# Design review: a minibinder against cytochrome C554

The target is cytochrome C554 from Geobacteraceae.

Target sequence: MVKRAACLTAAFLLAMAVHAQSGYSQPAADEYAGVETCAGCHEELVAGWKTTRHAKAFATLQKKHQETLGHCLKCHVTGFEKEGGFMDGELTPHLAGVQCEVCHGAAAAHAANPDSKKGLVARPGEDTCRECHTKGQDPKFDFHNKKLLVHGAAKKGGK

Starting binder: SKKLVRKIAEVVVDLYIVLISSAYTPEEKERIFKEHQAKLKELAPQLADPKDGEEILKLAVKMYQKARKGPEKAKKPFKEMKKIFLRLLA

Predicted complex (target, then binder):
């Protein structure tokens, strides 16, 4: 009786430890879908966004040869230093620029199951913008006026 | 798995950015290298082809040693590791 209980307990604990580690290490690498995936369902919003300065933010670094500076990358790409986020222009070109998922949250799960909005932020608040638009970097930042610009001309259907 | 390859690549890219930065002292770079090397020693052997893991570990050391001689000298071993990652992610 004792030996069978010890074997079952050991196997159960090993299985729990493996599942616990797998659960904590959930594959965040697939969390970011990239803007071209968003375009499959949000074509007009993406087209508007592509005209914005956010869309060109990584190219701005490349023109100045600054695309390897970590403190610049944080605000010029999508998901820098997050699991599954931007690494560099060769490994993760699909996450270049300040994309939808910077403001709305990582959306790979939503792209795979559109009925799920888990982890999404429909209406990002000022604090989201202020991670990059600090007083030092952008003293003229006005959330209410600037938030109207982030989709370019795409909001033509709404009031 | 491609998720494993991405995780290894993230460790390597994060290390490269630190090593070429003027914001870190040599002592900080050594500490960060040892931390990242420990992560690579855990992850790289889990790759399907053990030769790929061995090459990544070797190139990470070479990248650190080259960076100590000048940040521009780290670029070549970094590019060699990126070629491995691009092949494995294809």
């Amino acid at each position: 009786m004792v030996k069978r209980a010890a074997c079952l307990t050991a196997a159960f604990l090993l299985a729990m430890a493996v599942h616990a580690q797998s659960g904590y290490s959930q594959p965040a690498a697939d969390e970011y879908a990239g803007v071209e995936t968003c375009a499959g369902c949000h074509e007009e919003l993406v087209a508007g966004w592509k005209t914005t300065r956010h869309a060109k933010a990584f190219a701005t670094l490349q023109k100045k040869h600054q695309e390897t500076l970590g403190h610049c990358l944080k605000c010029h790409v999508t998901g820098f230093e997050k699991e599954g986020g931007f690494m560099d222009g060769e490994l993760t070109p699909h996450l270049a620029g300040v994309q939808c998922e910077v403001c709305h949250g990582a959306a790979a799960a939503h792209a795979a199951n559109p009925d799920s909005k888990k982890g999404l932020v429909a209406r990002p608040g000022e604090d989201t913008c202020r991670e990059c638009h600090t007083k030092g970097q952008d003293p003229k930042f006005d959330f209410h006026n600037k938030k109207l610009l982030v989709h370019g001309a795409a909001k033509k259907g709404g009031k | 798995s491609k998720k494993l390859v991405r995780k290894i690549a993230e460790v390597v890219v994060d290390l490269y950015i630190v090593l070429i930065s003027s914001a870190y002292t040599p002592e900080e770079k050594e500490r960060i290298f040892k931390e990242h090397q420990a992560k690579l020693k855990e992850l790289a052997p889990q790759l399907a082809d053990p030769k790929d893991g061995e090459e990544i570990l070797k190139l990470a050391v070479k990248m650190y040693q080259k960076a100590r001689k000048g940040p521009e000298k780290a670029k070549k071993p970094f590019k060699e590791m990126k070629k491995i990652f691009l092949r494995l992610l294809a």

All structures and binding changes here are computed rather than measured, and reflect how a structure prediction model rates each variant's interface.

## Mutant 1: K3E/L86M

K3E/L86M is predicted to be strongly deleterious, so the starting design stays. In that design, binder Leu86 on helix 4 rests against target Leu91, while Lys3 on helix 1 has no lasting contact. The mutant cannot be placed reliably on the target. Replacing a branched leucine with a more flexible methionine may loosen a hydrophobic contact, but the charge reversal could also contribute.

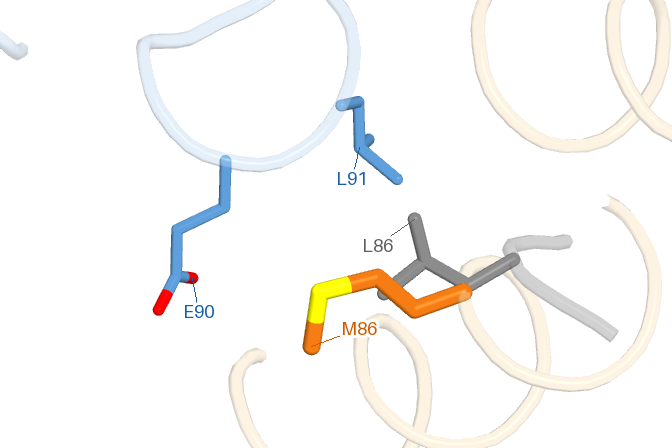
L86M beside target Glu90 and Leu91, with the old side chain in gray, the new one in orange and target residues in blue. Here and below, any dashes link polar atoms that lie close in one sampled model; the description keeps to bonds found in a majority of the models.

## Mutant 2: E10Y/F78L

Predicted affinity decreases with E10Y/F78L, and neither edit is kept. On helix 1, binder Glu10 hydrogen-bonds to the backbone of target Gly84 and lies against Met87. Tyr10 retains Met87 but moves its hydrogen bond to the backbone of target Glu81, against which it also packs. On helix 4, Leu78 loses the faint contact that Phe78 makes with target Asp88.

Binder Asp14 now sits close to target Glu81. Repulsion between these carboxylates is a plausible cost, so the result need not count against the ring at position 10.

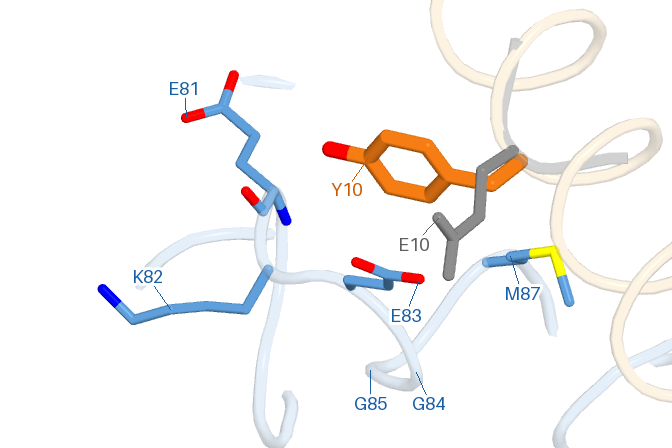
E10Y with the target loop from Glu81 to Gly85 and Met87.

## Mutant 3: E10R/D14M

The E10R/D14M mutant is predicted to bind more tightly and becomes the best design so far. The binder shifts on the target, and Arg10 hydrogen-bonds to the backbone of target Lys82 instead of Gly84, while lying along Glu83 and Met87. One turn further along helix 1, Asp14 has no stable partner, whereas Met14 reaches target Phe80 and Glu81.

Together the edits remove two negative charges facing an acidic loop and add a nonpolar side chain beside an aromatic ring. Either effect could help, and their shares cannot be separated.

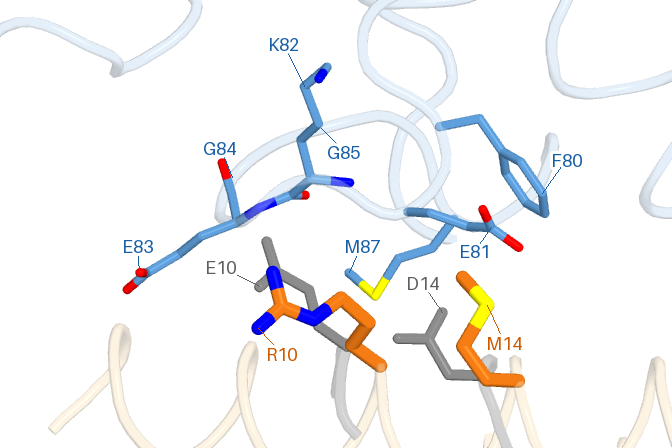
E10R/D14M with target residues including Phe80, Glu81, Lys82, Glu83 and Met87.

## Mutant 4: K82R

K82R, made on the E10R/D14M design, is predicted to be very harmful and is dropped. Binder Lys82 on helix 4 forms salt bridges with target Asp88 and Glu90 and leans on Leu91. Arginine keeps all of these and adds packing against Glu90, so the contacts do not explain the loss. The binder does move, which suggests that the broad guanidinium group may fit only at a cost to the rest of the interface.

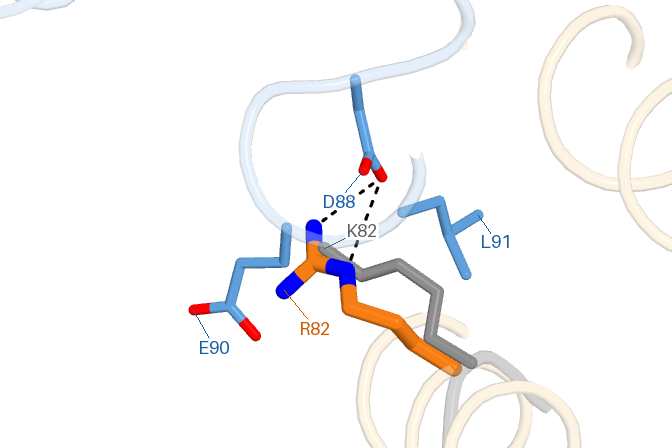
Binder K82R among target Asp88, Glu90 and Leu91.

## Mutant 5: Y16F/F85E

With Y16F/F85E, predicted affinity falls sharply, and the pair is discarded. Before the edits, binder Tyr16 on helix 1 grazes target Thr68, and Phe85 on helix 4 grazes target Leu91. Afterwards there is no dependable model of the complex. A carboxylate is probably a poor neighbor for Leu91 and the nearby acids, and losing Phe85 may disturb the binder's own packing. The missing tyrosine hydroxyl could matter too.

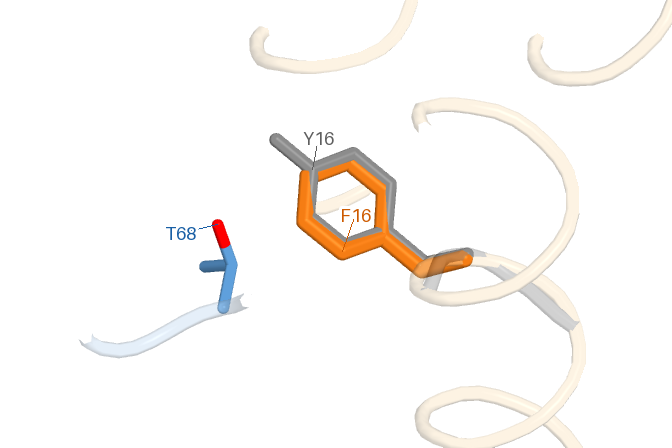
Y16F near target Thr68, with the mutant laid onto the earlier design's pose.

## Mutant 6: V13F

V13F is predicted to bind more weakly, so valine stays. Binder Val13 on helix 1 sits against target Met87, and phenylalanine reaches both Met87 and Phe80. However, the binder repositions: its Arg10 leaves Met87, and its Ile17 trades target Phe80 for Thr68. The larger ring seems to win its extra contact by displacing its neighbors from theirs.

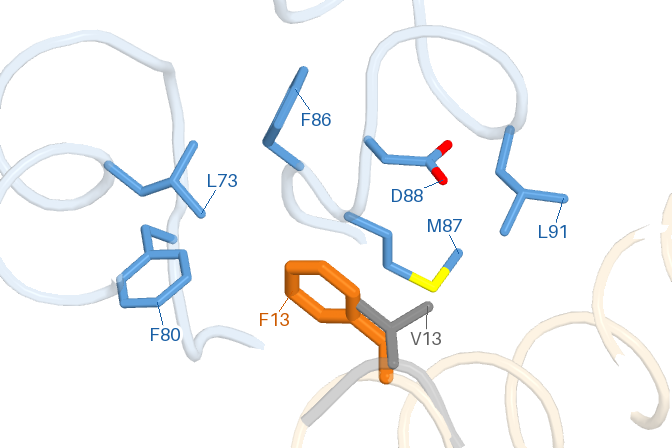
V13F with target residues including Leu73, Phe80, Phe86, Met87 and Leu91.

## Mutant 7: Y16P/L86I

Y16P/L86I is predicted to be severely deleterious and is not carried forward. It replaces binder Tyr16, which only brushes target Thr68, and binder Leu86, which packs against target Leu91. No convincing bound arrangement emerges. Proline lacks the backbone amide hydrogen that a helix uses and probably distorts helix 1, while β-branched isoleucine may meet Leu91 less well. Either edit could be responsible.

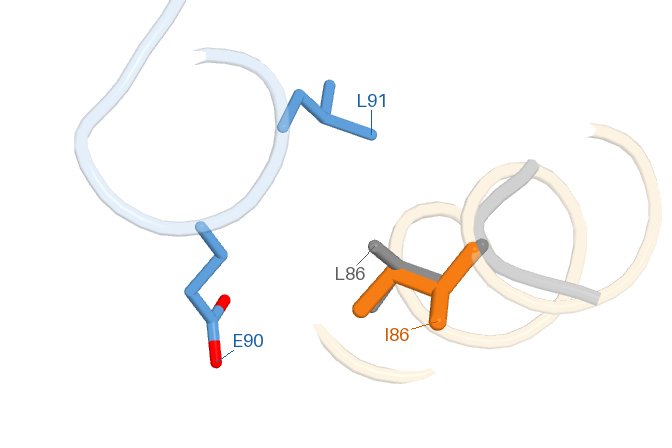
L86I near target Glu90 and Leu91, with the mutant superimposed on the earlier design's pose.

## Mutant 8: F78V

F78V is predicted to be neutral, and the best design so far keeps Phe78. This helix 4 ring makes only glancing contact with target Asp88, and valine makes none that persists. The ring therefore appears to add little to the interface.

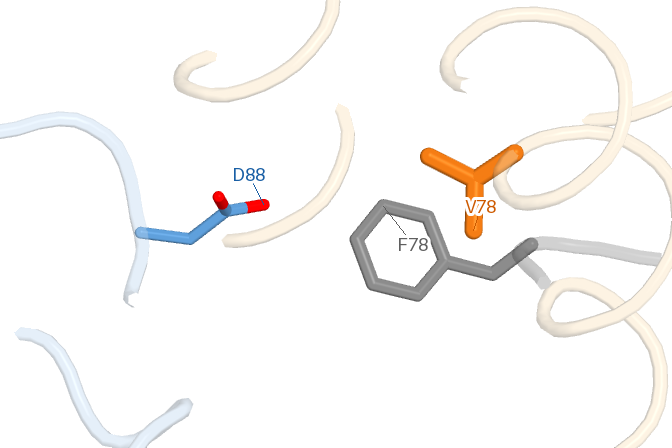
F78V beside target Asp88.

## Mutant 9: R10H/Y16G

A large decrease in predicted affinity follows R10H/Y16G, and both edits are set aside. His10 preserves the hydrogen bond to the backbone of target Lys82 and the packing against Glu83 and Met87, and also rests on that lysine. Gly16 loses the marginal contact with target Thr68, and the binder shifts.

These small contact changes do not account for the drop. Glycine may destabilize helix 1 or remove internal support supplied by tyrosine, although histidine cannot be cleared of blame.

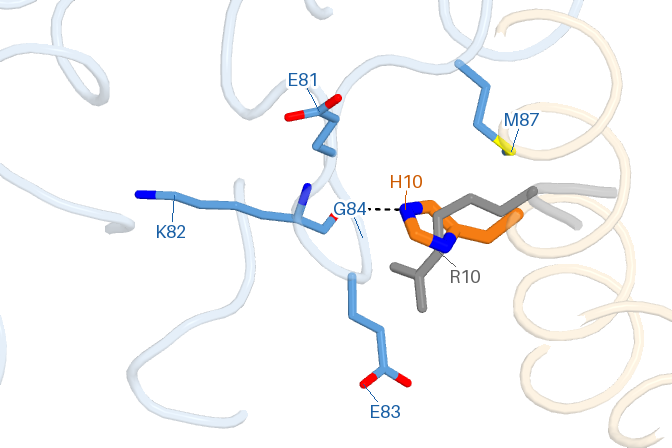
R10H with target Glu81, Lys82, Glu83, Gly84 and Met87.

## Mutant 10: A23D

A23D is predicted to be beneficial and joins E10R/D14M in the best design so far. Binder Ala23 lies in the loop after helix 1, without a consistent target partner. Aspartate just reaches His71 on a target helix, and the binder settles into a different position. A weak polar interaction with the imidazole or a change in loop shape may help, but so light a contact is an incomplete explanation.

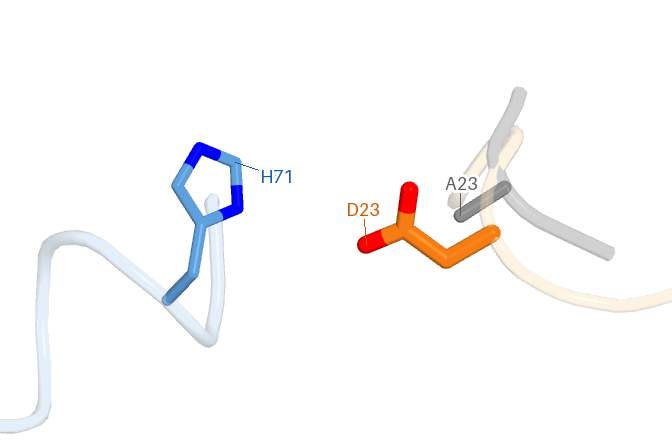
A23D beside target His71.

## Mutant 11: R10F/K41E

Predicted affinity increases with R10F/K41E, and both edits are carried forward. In the A23D design, Arg10 lies against target Lys82 and Met87 without its earlier hydrogen bond. Phe10 spreads across target Glu81, Lys82, Glu83 and Met87. Binder Lys7 also gains packing against target Glu83, as does binder Lys82 against target Glu90.

The flat ring plausibly suits the methionine and the aliphatic portions of the charged loop residues. Position 41 on helix 2 has no steady contact in either form, which makes Phe10 the likelier contributor, though no mutant isolates it.

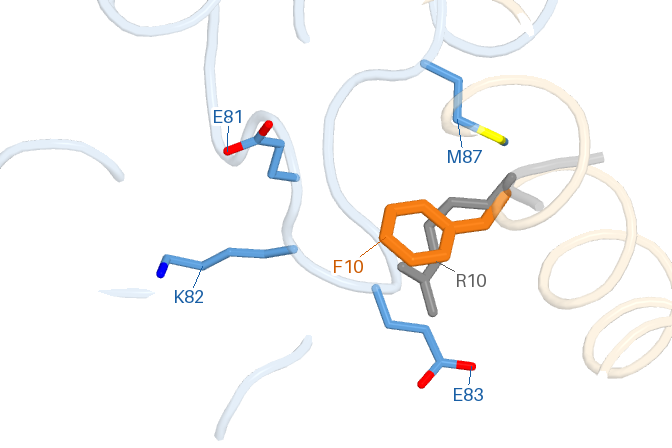
R10F against target Glu81, Lys82, Glu83 and Met87.

## Mutant 12: K79E/E80K

The charge swap K79E/E80K is predicted to be harmless but brings no gain, and it is not adopted. Neither original helix 4 residue engages the target consistently. Binder Glu79 comes near the like charge of target Glu90, while Lys80 stays free. Any repulsion seems small, perhaps because water screens it.

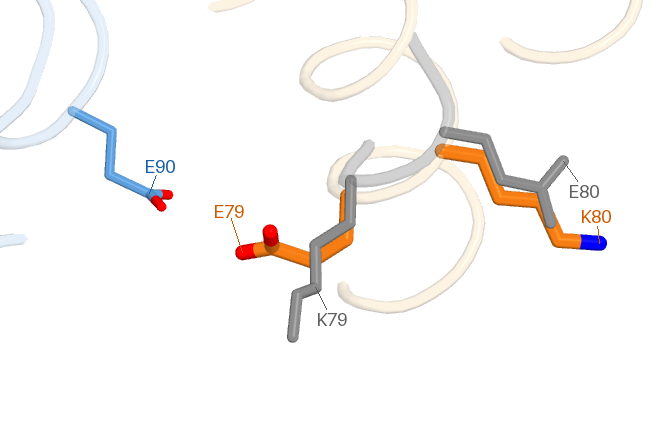
K79E/E80K with target Glu90.

## Mutant 13: F78Y/L89M

F78Y/L89M leaves predicted affinity essentially unchanged, so the best design so far stands. On helix 4, Tyr78 turns a slight contact with target Asp88 into a hydrogen bond, and Met89 skims target Leu91 just as leucine does. Binder Lys82 meanwhile loses its packing against target Glu90. The gain and loss may cancel, or the new bond may be worth little more than the bonds to water it replaces.

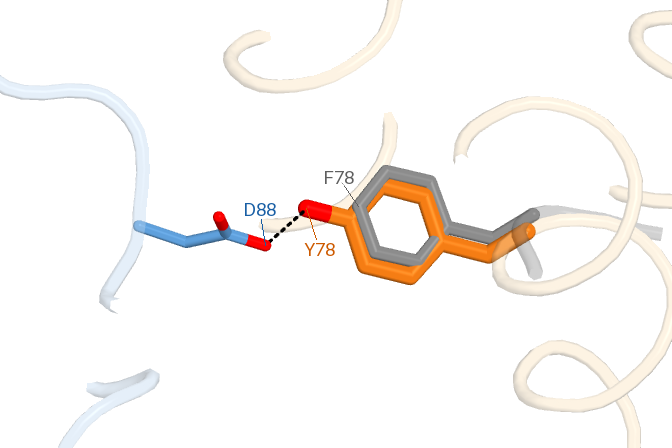
F78Y beside target Asp88.

## Mutant 14: R6K

R6K is predicted to be neutral, and Arg6 is retained. Both side chains at this helix 1 position only graze target Met87. The edit preserves the positive charge, and nothing here seems to depend on arginine's particular shape.

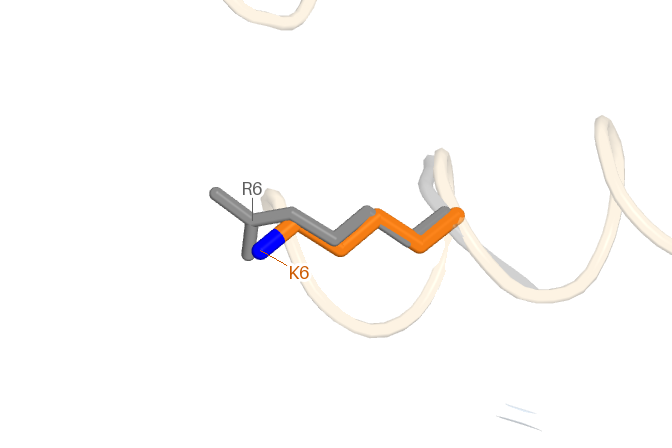
R6K, with no target residue close enough to draw.

## Mutant 15: M14F/K82R

The M14F/K82R mutant is predicted to bind far more weakly and is rejected. Binder Phe14 contacts target Glu81 as methionine does. Binder Arg82 keeps the salt bridges to target Asp88 and Glu90, along with the packing against Glu90 and Leu91, so the contacts offer no explanation. K82R alone causes a large predicted loss in mutant 4, making it the main suspect and leaving the effect of Phe14 unknown.

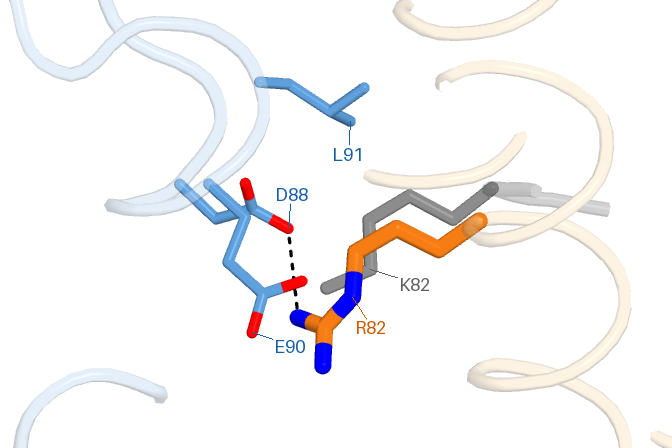
Binder K82R with target Asp88, Glu90 and Leu91.

## Mutant 16: K79E

On its own, K79E is predicted to be harmless, though it offers no advantage and is left out. Binder Lys79 has no regular partner, and glutamate again approaches target Glu90. This like-charge pairing thus appears tolerable without any compensation from E80K.

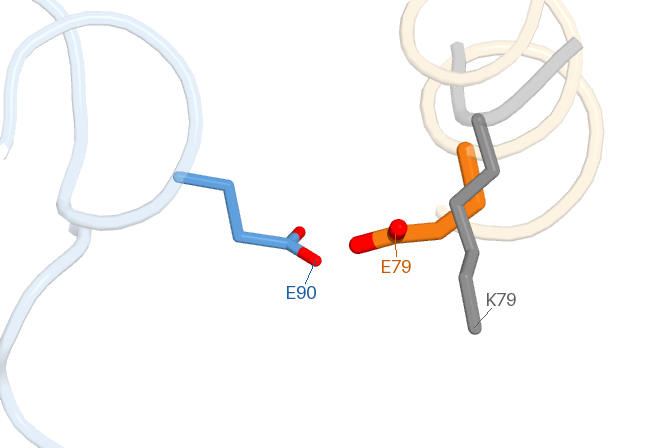
K79E near target Glu90.

## Mutant 17: V61I

Predicted affinity holds about level with V61I, and valine remains. Binder position 61 is on helix 3 and has no sustained target contact with either residue. The extra methylene group is apparently accommodated without affecting the interface.

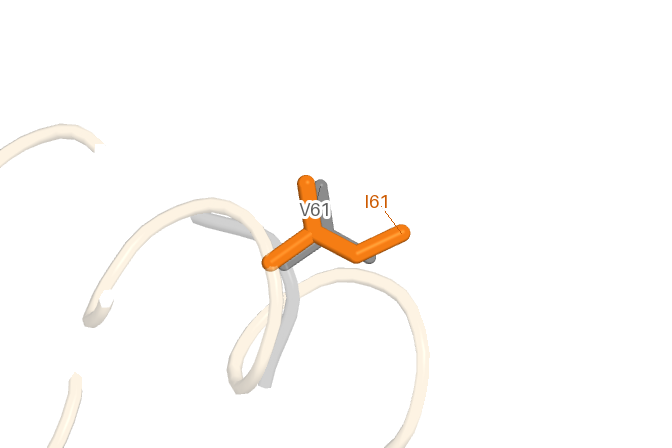
V61I, with no target residue near enough to show.

## Mutant 18: E80K

E80K alone is predicted to be neutral and is not kept. Neither glutamate nor lysine at this helix 4 position holds a contact with the target. Taken with mutants 12 and 16, this suggests that the charge swap combines two inconsequential edits rather than two opposing effects.

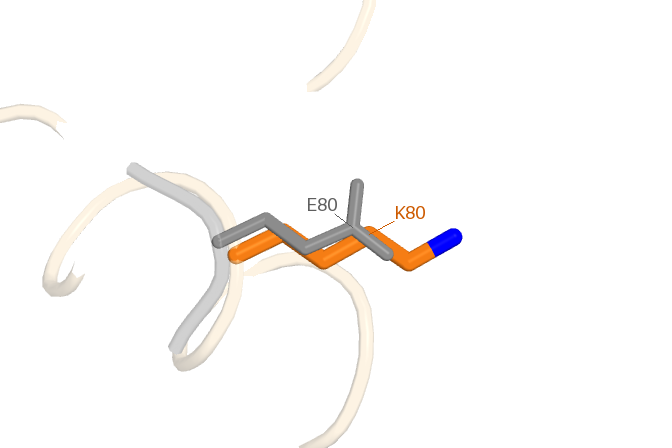
E80K, with no target residue within drawing range.

## The best design and what the target wants

The best design overall carries E10F/D14M/A23D/K41E relative to the start. It is predicted to bind far more tightly than the starting binder, and its interface is modelled with confidence.

Final binder: SKKLVRKIAFVVVMLYIVLISSDYTPEEKERIFKEHQAKLEELAPQLADPKDGEEILKLAVKMYQKARKGPEKAKKPFKEMKKIFLRLLA

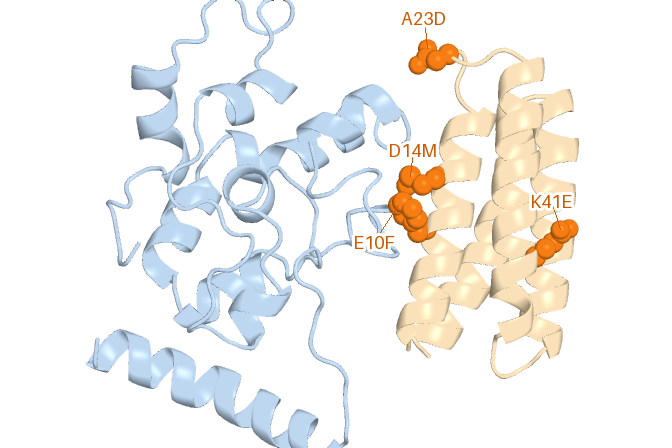
The whole final complex, with the target in pale blue, the binder in pale orange and side chains that differ from the start as orange spheres.

The predictions favor a binder that lays helices 1 and 4 against the target loop from Phe80 to Leu91, where hydrophobic side chains sit among acidic ones. On helix 1, compact Ala9 and Val13 meet target Met87, Ile17 meets target Phe80, and Lys7 forms a salt bridge with target Glu83. At binder positions 10 and 14, phenylalanine and methionine are favored over the original acids, though each arrives alongside another edit. In the following loop, Asp23 near target His71 is predicted to help as a single edit.

On helix 4, the predictions favor lysine at binder position 82, bridging target Asp88 and Glu90, with Leu86 against target Glu90 and Leu91. They disfavor arginine at 82 and a bulky ring at 13, even though both appear to add contacts. Binder Tyr16, Phe85 and Leu86 are safest left alone, since every mutant that alters them is predicted to be very harmful, although always with a second edit present. Binder positions 6, 61, 78, 79, 80 and 89 accept the substitutions tried, with no predicted gain.